What a binder needs at the helix-and-loop face of an actinobacterial dihydrofolate reductase

The most distinctive residue of this site is a phenylalanine, a broad aromatic side chain on a helix of the target, with a lysine one turn further along. Around the pair lie loops that mix leucines and prolines with charged side chains. The target is dihydrofolate reductase from Actinomycetota, an enzyme that reduces dihydrofolate to tetrahydrofolate.

Target sequence: MKLIAIAIVAANGVIGDGVDQPFKFSEDFARFKRVTMGHPLIMGRKTFDSMGLLPGRFSIVITRTPEKLDFPLDKKGTPRAIAVSSLEEAIGEASKRADVAYVLGGGQIYRAAMDYLDEIDLTEVPKDAEGTVTFPELGVQWQEVSREPRSEFDFVTYRRAL

The binder is a small protein of 68 residues, and it begins as follows.

Starting binder: MEYKMVKLSKEEVEKLLKMSKKELKEFVIKQKEKGILLRPENPNDYTEEIEKLVDLFMGTTIEELKNQ

Structure prediction before any mutation:
């Protein structure tokens, strides 16, 4: 299974304040929908509380108390999401369902996922933002493999070299 | 275009769910043209209908809406 992190990041590395993203672009939200459609989404509890359930995408929510979460069922009686207590469990659940899964954050989830990621998809905004939550620094093992310029940001893909 | 996020109360969401599909599409286009993205205040309290509404607000561009 290929594991991909997806995030919007400011020039100073900020991805949020723990609740909200620093920048909101309709084109970025539309791209997020397009690339993630049909794939499992791995996220922390705070990110799930902010984002909610998304059509056509199965949510795997990492929380210390998975037993406290209950999720609505789809029309076939299948839960729309599951809760798990670790990233490793979340990756295992995603691999049962698909060949590609996306990691949505927050900051602690991105940091825990770095050693498991195959790719990192960033929306890079060339402006600083206020916030204490940052995307992990990409080490030398991360190679930029594409950049799609837009008027206010770039869509950038990084791949692990080895 | 950078957008401002505006949170909707439960009552505001319920009013939007009563709109026809055409009325809702026109409303959403107007908000996006003003640089406004709407989201419900409590996204996890949603039914499937509200989930589709949020996807329309957040996951669809003006161009996509006009081409539907």

In the target's numbering, the phenylalanine is Phe29 and the lysine is Lys33. Nearby loops supply Leu53, Pro55 and Arg80. Whether a substitution strengthens, loosens or preserves binding is decided here by computation, and the structures are computed too; nothing is measured. The starting binder has no pose that can be trusted, so its contacts are unknown. It is the first incumbent, and each trial is compared with the incumbent of the moment.

1. p.Thr61Trp in the binder: keep or toss, binding-wise? Prediction: toss; binding worsens, and the incumbent stays. Binder residue 61 sits in a loop near the end of the chain. Neither the threonine nor the tryptophan has a reliably placed contact with the target. The swap puts a large aromatic ring where a small polar side chain was, and that bulk may be hard to accommodate.

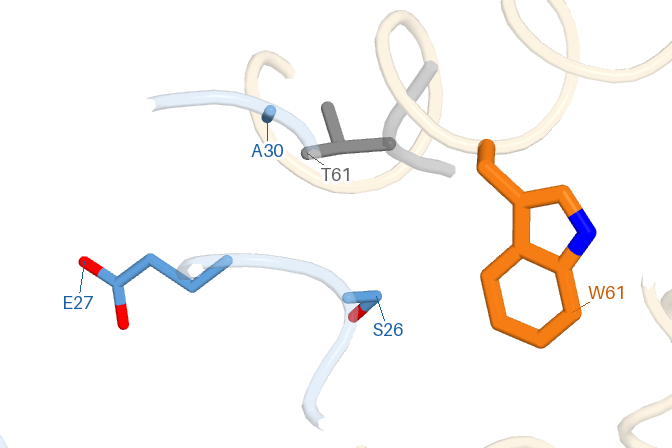
Binder substitution p.Thr61Trp near target residues Ser26, Glu27 and Ala30, with the old side chain in gray, the new one in orange and the target's residues in blue. Each close-up shows one of several predicted models, with close polar atoms joined by dashes; the discussion ignores those that don't recur across predictions.

2. Is the interaction with the target likely to be reinforced by p.Gly59His together with p.Thr61Glu? Prediction: no, it is likely left about as it is, and the pair is not carried forward. Both binder residues belong to the same loop. One substitution adds a ring to a residue that had no side chain, and the other adds a negative charge. With no dependable pose before or after, the contacts cannot say whether each is harmless or the two offset each other.

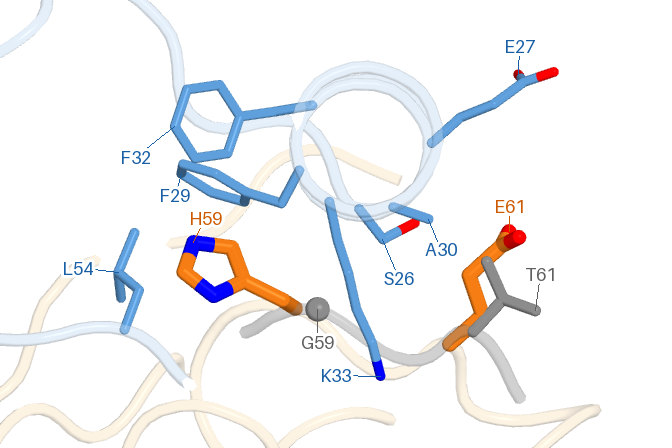
Binder substitutions p.Gly59His and p.Thr61Glu, with target residues including Phe29, Lys33 and Leu54.

3. Categorise the trio p.Glu48Asp, p.Met58Arg and p.Thr61Val: affinity-enhancing, affinity-reducing or affinity-neutral? Prediction: affinity-reducing; the incumbent stands. Binder residue 48 is in the third helix, while 58 and 61 are in the loop after it. The first substitution keeps its negative charge, the second trades a nonpolar side chain for a positive one, and the third removes a hydroxyl. No contact is resolved in either version, so the loss belongs to the trio and not to any one member.

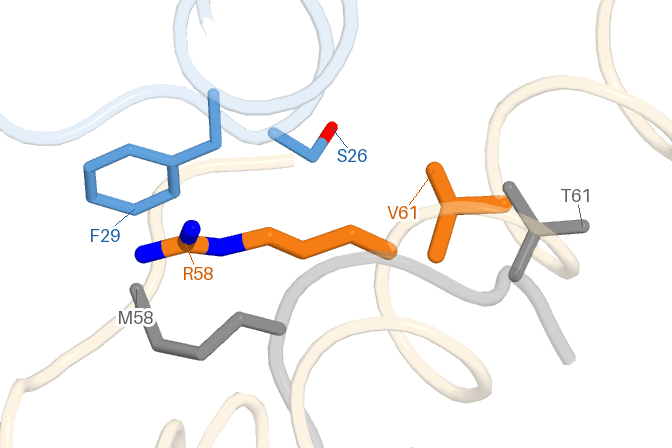
Binder substitutions p.Met58Arg and p.Thr61Val near target residues Ser26 and Phe29, with the old binder laid onto the new pose.

4. Do p.Glu2Phe and p.Asp55Gly, made together, weaken the interaction between the binder and the target? Prediction: yes, they weaken it, and neither is kept. Binder residue 2 is in the loop that opens the chain; residue 55 is in the third helix. Both substitutions remove a negative charge, and glycine also tends to loosen a helix. Either effect could contribute, but the poses are too uncertain to divide the blame.

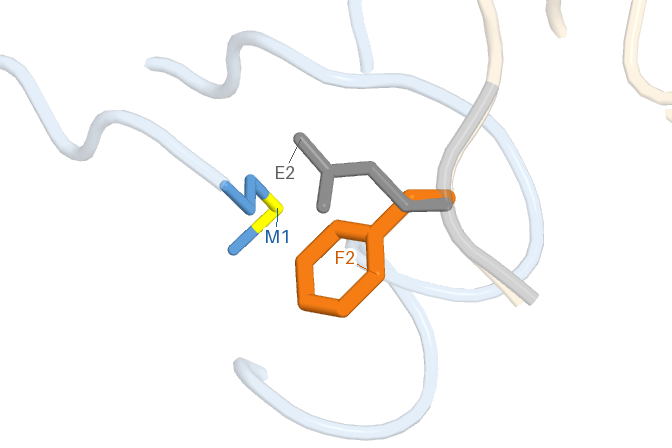
Binder substitution p.Glu2Phe near target residue Met1, with the old binder laid onto the new pose.

5. p.Tyr3Ile, p.Arg39Ser and p.Asn44Ile as a set: keep or toss? Prediction: toss; binding worsens, and the incumbent is unchanged. In the binder, residue 3 lies in the opening loop, 39 in the second strand and 44 in a later loop. The set gives up an aromatic ring, a positive charge and a polar amide all at once. What those groups did at the interface is not known at this stage, and the three losses cannot be separated.

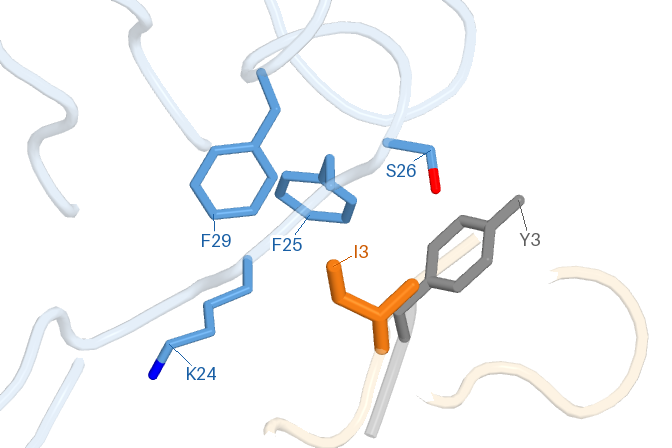
Binder substitution p.Tyr3Ile near target residues Lys24, Phe25, Ser26 and Phe29.

6. Is the interaction with the target likely to be reinforced by p.Glu64Asp? Prediction: no, it is likely left much as it is, so the incumbent keeps Glu64. This binder residue is in the fourth helix, and no contact with the target can be assigned to it in either form. Aspartate carries the same charge on a side chain one carbon shorter, a small change that plausibly matters little here.

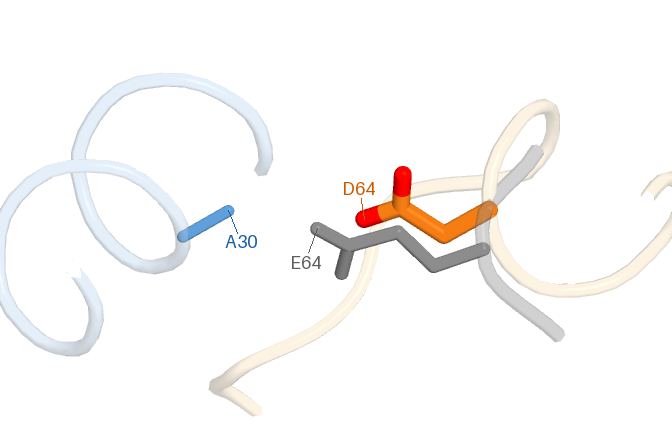
Binder substitution p.Glu64Asp near target residue Ala30.

7. Categorise p.Glu2Asp: affinity-enhancing, affinity-reducing or affinity-neutral? Prediction: affinity-neutral, and the substitution is not carried forward. Position 2 of the binder returns, this time changed alone. The charge is again preserved and the side chain again shortened. Its partners on the target, if it has any, remain unresolved, but the result suggests that the exact reach of an acid here is not critical.

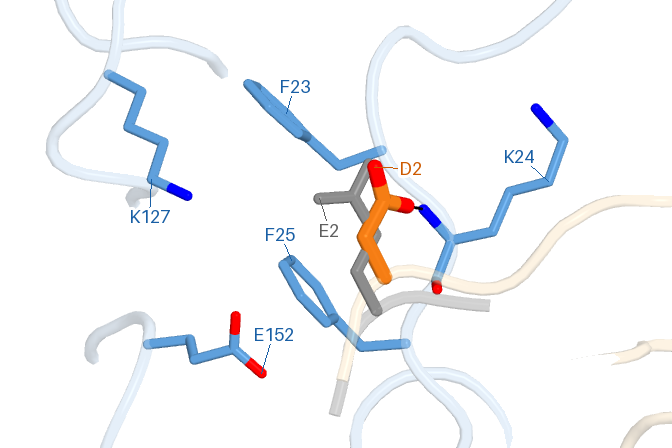
Binder substitution p.Glu2Asp near target residues including Lys24, Phe25, Lys127 and Glu152.

8. Does p.Glu51Asp weaken the interaction between the binder and the target? Prediction: no, the interaction is essentially unaffected, and Glu51 remains in the incumbent. Residue 51 is in the binder's third helix. No trustworthy contact is available for either acid. As charge is conserved and only length changes, a near-tie is unsurprising.

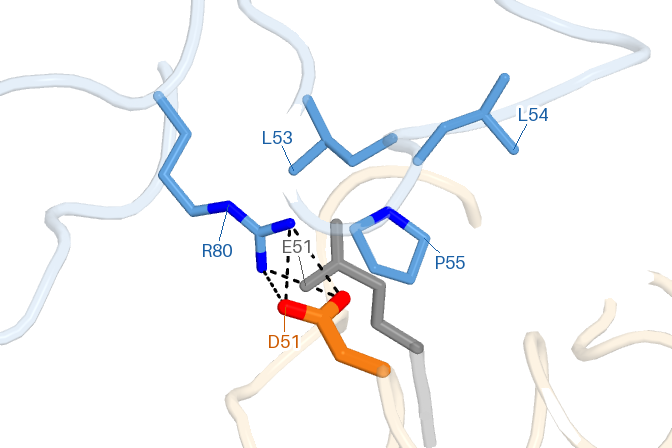
Binder substitution p.Glu51Asp near target residues Leu53, Leu54, Pro55 and Arg80.

9. p.Glu2Tyr, p.Met5Gln and p.Glu51Phe together: keep or toss? Prediction: toss; binding worsens, and all three are dropped. They touch the binder's opening loop, its first strand and its third helix. Two acids become aromatic, and a nonpolar methionine becomes a polar amide. The pose is uncertain on both sides of the comparison, so this trial does not show whether an aromatic ring is unwelcome at 2 or at 51.

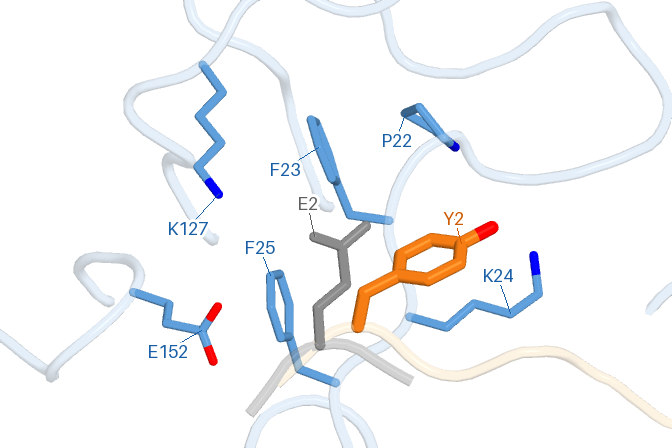
Binder substitution p.Glu2Tyr near target residues including Phe23, Phe25, Lys127 and Glu152.

10. Is the interaction with the target likely to be reinforced by p.Glu2Ile? Prediction: no, it is likely left about the same, and the incumbent retains Glu2. Here the acid in the binder's opening loop gives way to a nonpolar, branched side chain with no charge. Contacts are still not reliably placed. Since removing the charge alone costs little, a negative charge at position 2 does not appear decisive in this version of the binder.

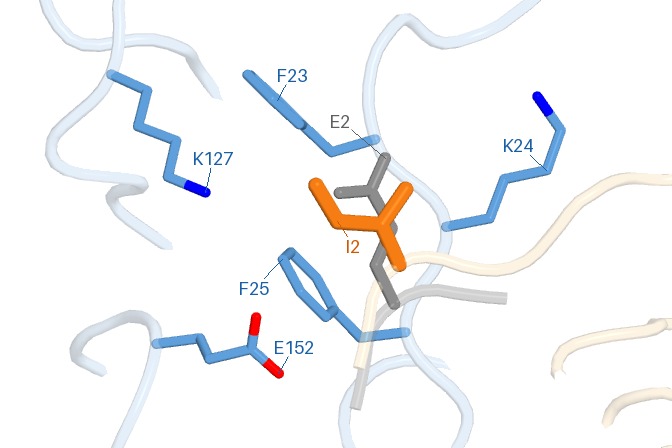
Binder substitution p.Glu2Ile near target residues including Lys24, Phe25, Lys127 and Glu152.

11. Categorise p.Glu2Gly, p.Leu37Phe and p.Thr60Val as a group: affinity-enhancing, affinity-reducing or affinity-neutral? Prediction: affinity-reducing; the incumbent holds. The binder loses a side chain in its opening loop, gains a bulkier aromatic one in its second strand, and swaps a hydroxyl for a methyl group in the loop at residue 60. Without a dependable pose, the contacts do not explain the decline, and no single substitution can be held responsible.

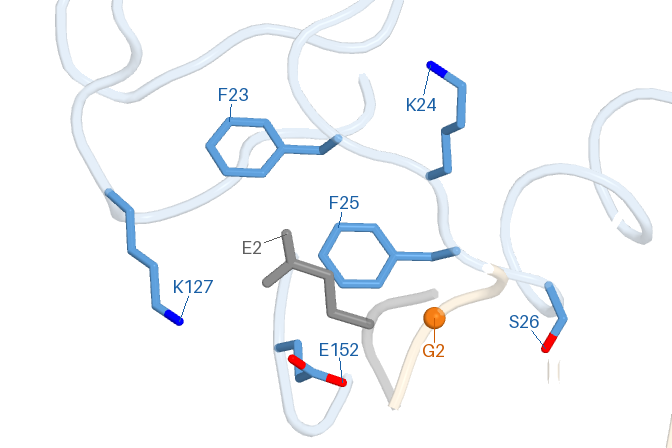
Binder substitution p.Glu2Gly near target residues including Phe25, Ser26, Lys127 and Glu152.

12. Does p.Glu51Lys weaken the interaction between the binder and the target? Prediction: yes, it weakens the interaction, and Glu51 stays. This substitution reverses the charge at residue 51 in the binder's third helix. No contact is confidently seen before or after. Aspartate at the same position made almost no difference, so the likelier problem is the positive charge, not the loss of glutamate's particular shape.

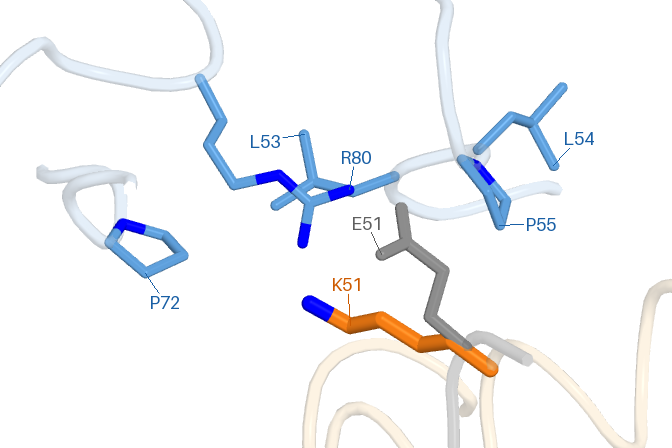
Binder substitution p.Glu51Lys near target residues including Leu53, Pro55 and Arg80.

13. p.Glu51Leu: keep or toss, binding-wise? Prediction: keep; binding improves, and the binder with Leu51 becomes the incumbent. Glutamate had no reliably placed contact, whereas leucine is modelled packing against the target's Leu53 and Arg80. A nonpolar side chain plausibly suits Leu53 and the carbon chain of Arg80. The same surroundings fit the earlier result for lysine, whose charge would repel that arginine.

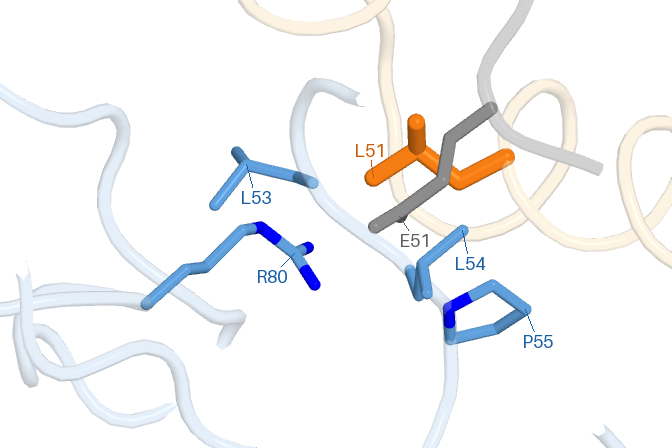
Binder substitution p.Glu51Leu near target residues Leu53, Leu54, Pro55 and Arg80.

14. Is the interaction with the target likely to be reinforced by p.Lys7Asp, p.Asp45Asn and p.Glu48Asp together? Prediction: yes, likely reinforced; all three join Leu51 in the incumbent. Binder residue 7, in the first strand, has no steady contact with the target before or after. Asn45, in a loop, gains only a light touch on the target's Leu53 and Pro72. Asp48 preserves the salt bridge that Glu48 made with Arg80. Elsewhere, the binder's Pro43 gains a backbone-to-backbone hydrogen bond with Leu53, Val54 now packs on Pro55, and the backbone of Gly59 hydrogen-bonds to Lys33. In exchange, Arg39 loses its packing on Met51, and Met58 its packing on Phe29. The gain belongs to the trio, since no member is tested alone.

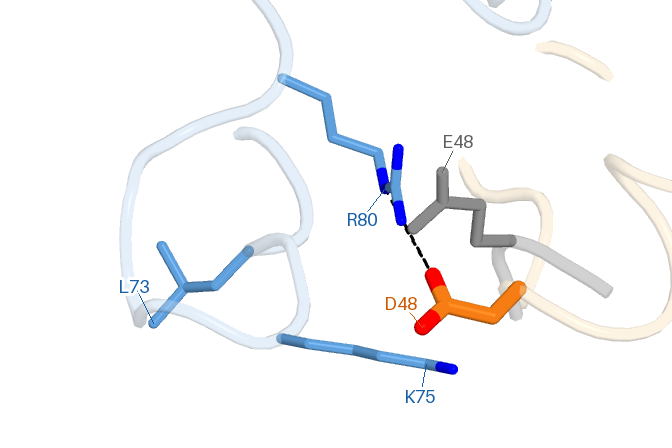
Binder substitution p.Glu48Asp near target residues Leu73, Lys75 and Arg80.

15. Categorise p.Val54Ile: affinity-enhancing, affinity-reducing or affinity-neutral? Prediction: strongly affinity-reducing; the incumbent keeps Val54. In the binder's third helix, valine packs on the target's Pro55. Isoleucine loses that packing and only grazes Leu53 and Leu54. The binder also loses Pro43's backbone hydrogen bond with Leu53, Asn44's packing on Phe48 and Glu2's salt bridge with Lys127, although Met58 regains Phe29. Both side chains are nonpolar, so the one extra carbon is probably too much for a tight spot.

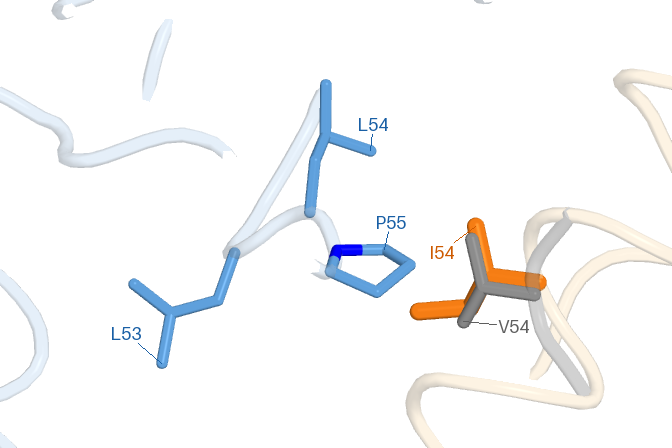
Binder substitution p.Val54Ile near target residues Leu53, Leu54 and Pro55.

16. Do p.Met5Glu, p.Asp48Glu and p.Thr61His, made together, weaken the interaction between the binder and the target? Prediction: yes, they weaken it greatly, and none is retained. In the incumbent, the binder's Met5 packs on the target's Lys24 and Phe29, Asp48 forms a salt bridge with Arg80, and Thr61 packs on Glu27. After the change, no pose can be trusted. A charged glutamate is a poor match for aromatic Phe29, which may contribute. Glu48 had made the same salt bridge in an earlier incumbent, but the collapse still cannot be pinned on one substitution.

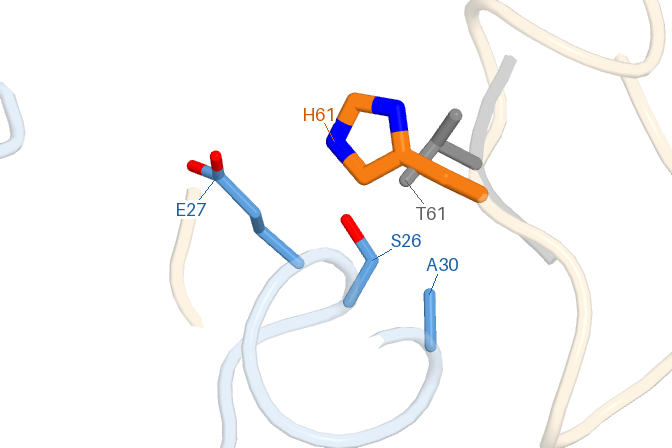
Binder substitution p.Thr61His near target residues Ser26, Glu27 and Ala30.

17. p.Asn45Thr with p.Tyr46Leu: keep or toss? Prediction: toss; binding becomes far worse, and the incumbent keeps Asn45 and Tyr46. These neighbors share a binder loop. Asn45 lightly touches the target's Leu53 and Pro72, and Tyr46 packs on Leu53; their replacements make no steady contact. Pro43's backbone hydrogen bond with Leu53 and Val54's packing on Pro55 vanish too, while Met58 gains Phe29. Losing the broad tyrosine ring is a plausible part of the damage, but the pair is not separated.

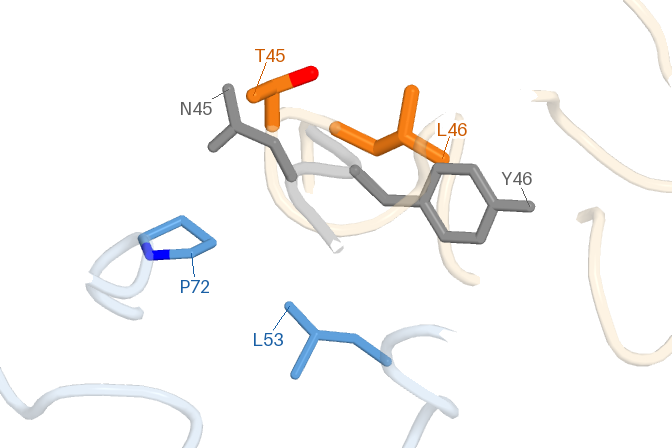
Binder substitutions p.Tyr46Leu and p.Asn45Thr near target residues Leu53 and Pro72.

18. Is the interaction with the target likely to be reinforced by p.Asn44Thr? Prediction: yes, likely reinforced, and Thr44 enters the incumbent. In the binder's loop before the third helix, asparagine packs on the target's Phe48; threonine keeps that contact and adds Asp49. Threonine offers both a methyl group and a hydroxyl, a mixture that plausibly suits an aromatic residue beside an acidic one.

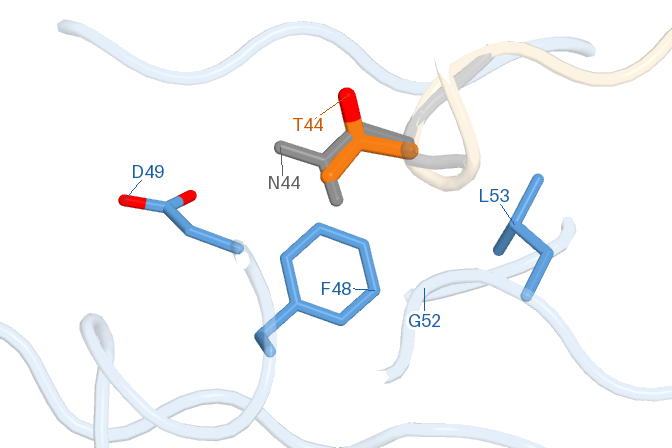
Binder substitution p.Asn44Thr near target residues Phe48, Asp49, Gly52 and Leu53.

19. Categorise p.Lys32Gln with p.Leu37Gln: affinity-enhancing, affinity-reducing or affinity-neutral? Prediction: affinity-enhancing; both are carried forward. Binder residue 32, in the second helix, gives up a faint contact with the target's Ser26. Residue 37, in the second strand, still packs on Phe29 as glutamine. The backbone of the binder's Met1 shifts its hydrogen bonding from Glu152 to Ser26. Not every change looks helpful: Glu2 loses its salt bridge with Lys127 and sits near the like-charged Glu152, and Met5 no longer packs on Lys24. The contacts do not clearly explain the gain, which belongs to the pair.

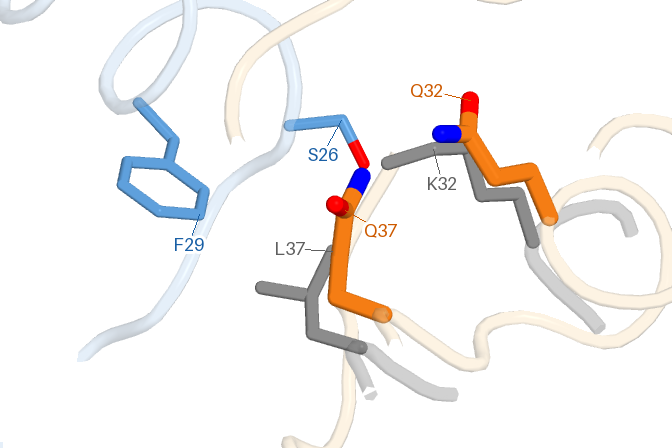
Binder substitutions p.Leu37Gln and p.Lys32Gln near target residues Ser26 and Phe29.

The last incumbent is the best binder overall, and it is predicted to bind far better than the starting one. It carries p.Lys7Asp, p.Lys32Gln, p.Leu37Gln, p.Asn44Thr, p.Asp45Asn, p.Glu48Asp and p.Glu51Leu, and its modelled interface is confident.

Final binder: MEYKMVDLSKEEVEKLLKMSKKELKEFVIKQQEKGIQLRPENPTNYTDEILKLVDLFMGTTIEELKNQ

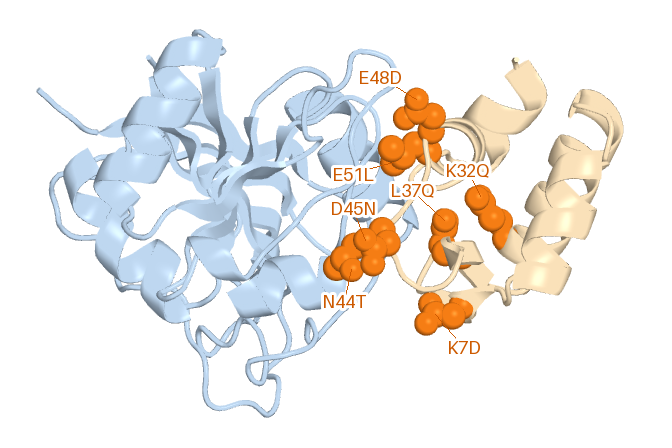
The whole final complex, with the target in pale blue, the binder in pale orange and the side chains that differ from the start as orange spheres.

What does this target want from a binder? The predictions favor a compact nonpolar contact from the binder's third helix. Leucine at 51 packs on the target's Leu53, Pro55 and Arg80; lysine there is disfavored, and an acid is no substitute for leucine. Valine at 54 fits against Pro55, while isoleucine is strongly disfavored, so added bulk is a risk even when polarity is unchanged.

Around that contact, acids have clear partners. In the final model, the binder's Asp48 forms a salt bridge with Arg80 and its side chain hydrogen-bonds to the backbone of Lys75, while Asp55 forms a salt bridge with Lys33. Keeping both acids is sensible, though glycine at 55 was tried only alongside another change.

The loop before this helix favors threonine at 44, against Phe48 and Asp49. Tyr46 is best left alone, with the caution that its leucine replacement came with a change at 45. Pro43 adds packing and a backbone hydrogen bond with Leu53.

Near Phe29, the final model gathers the binder's Tyr3, Met5, Gln37 and Met58. Aromatic or flexible nonpolar side chains suit that ring, and glutamine at 37 is tolerated; a charge at 5 or 58 looks risky, although each was tried only in a group. Position 2 is forgiving: aspartate and isoleucine alone made little difference at the start, and Glu2 now lies near Glu152 without an opposing charge. At 61, tryptophan alone is disfavored. The broader lesson is to match nonpolar surface with side chains of the right size, give Arg80 and Lys33 acidic partners, and avoid placing positive charge beside Arg80.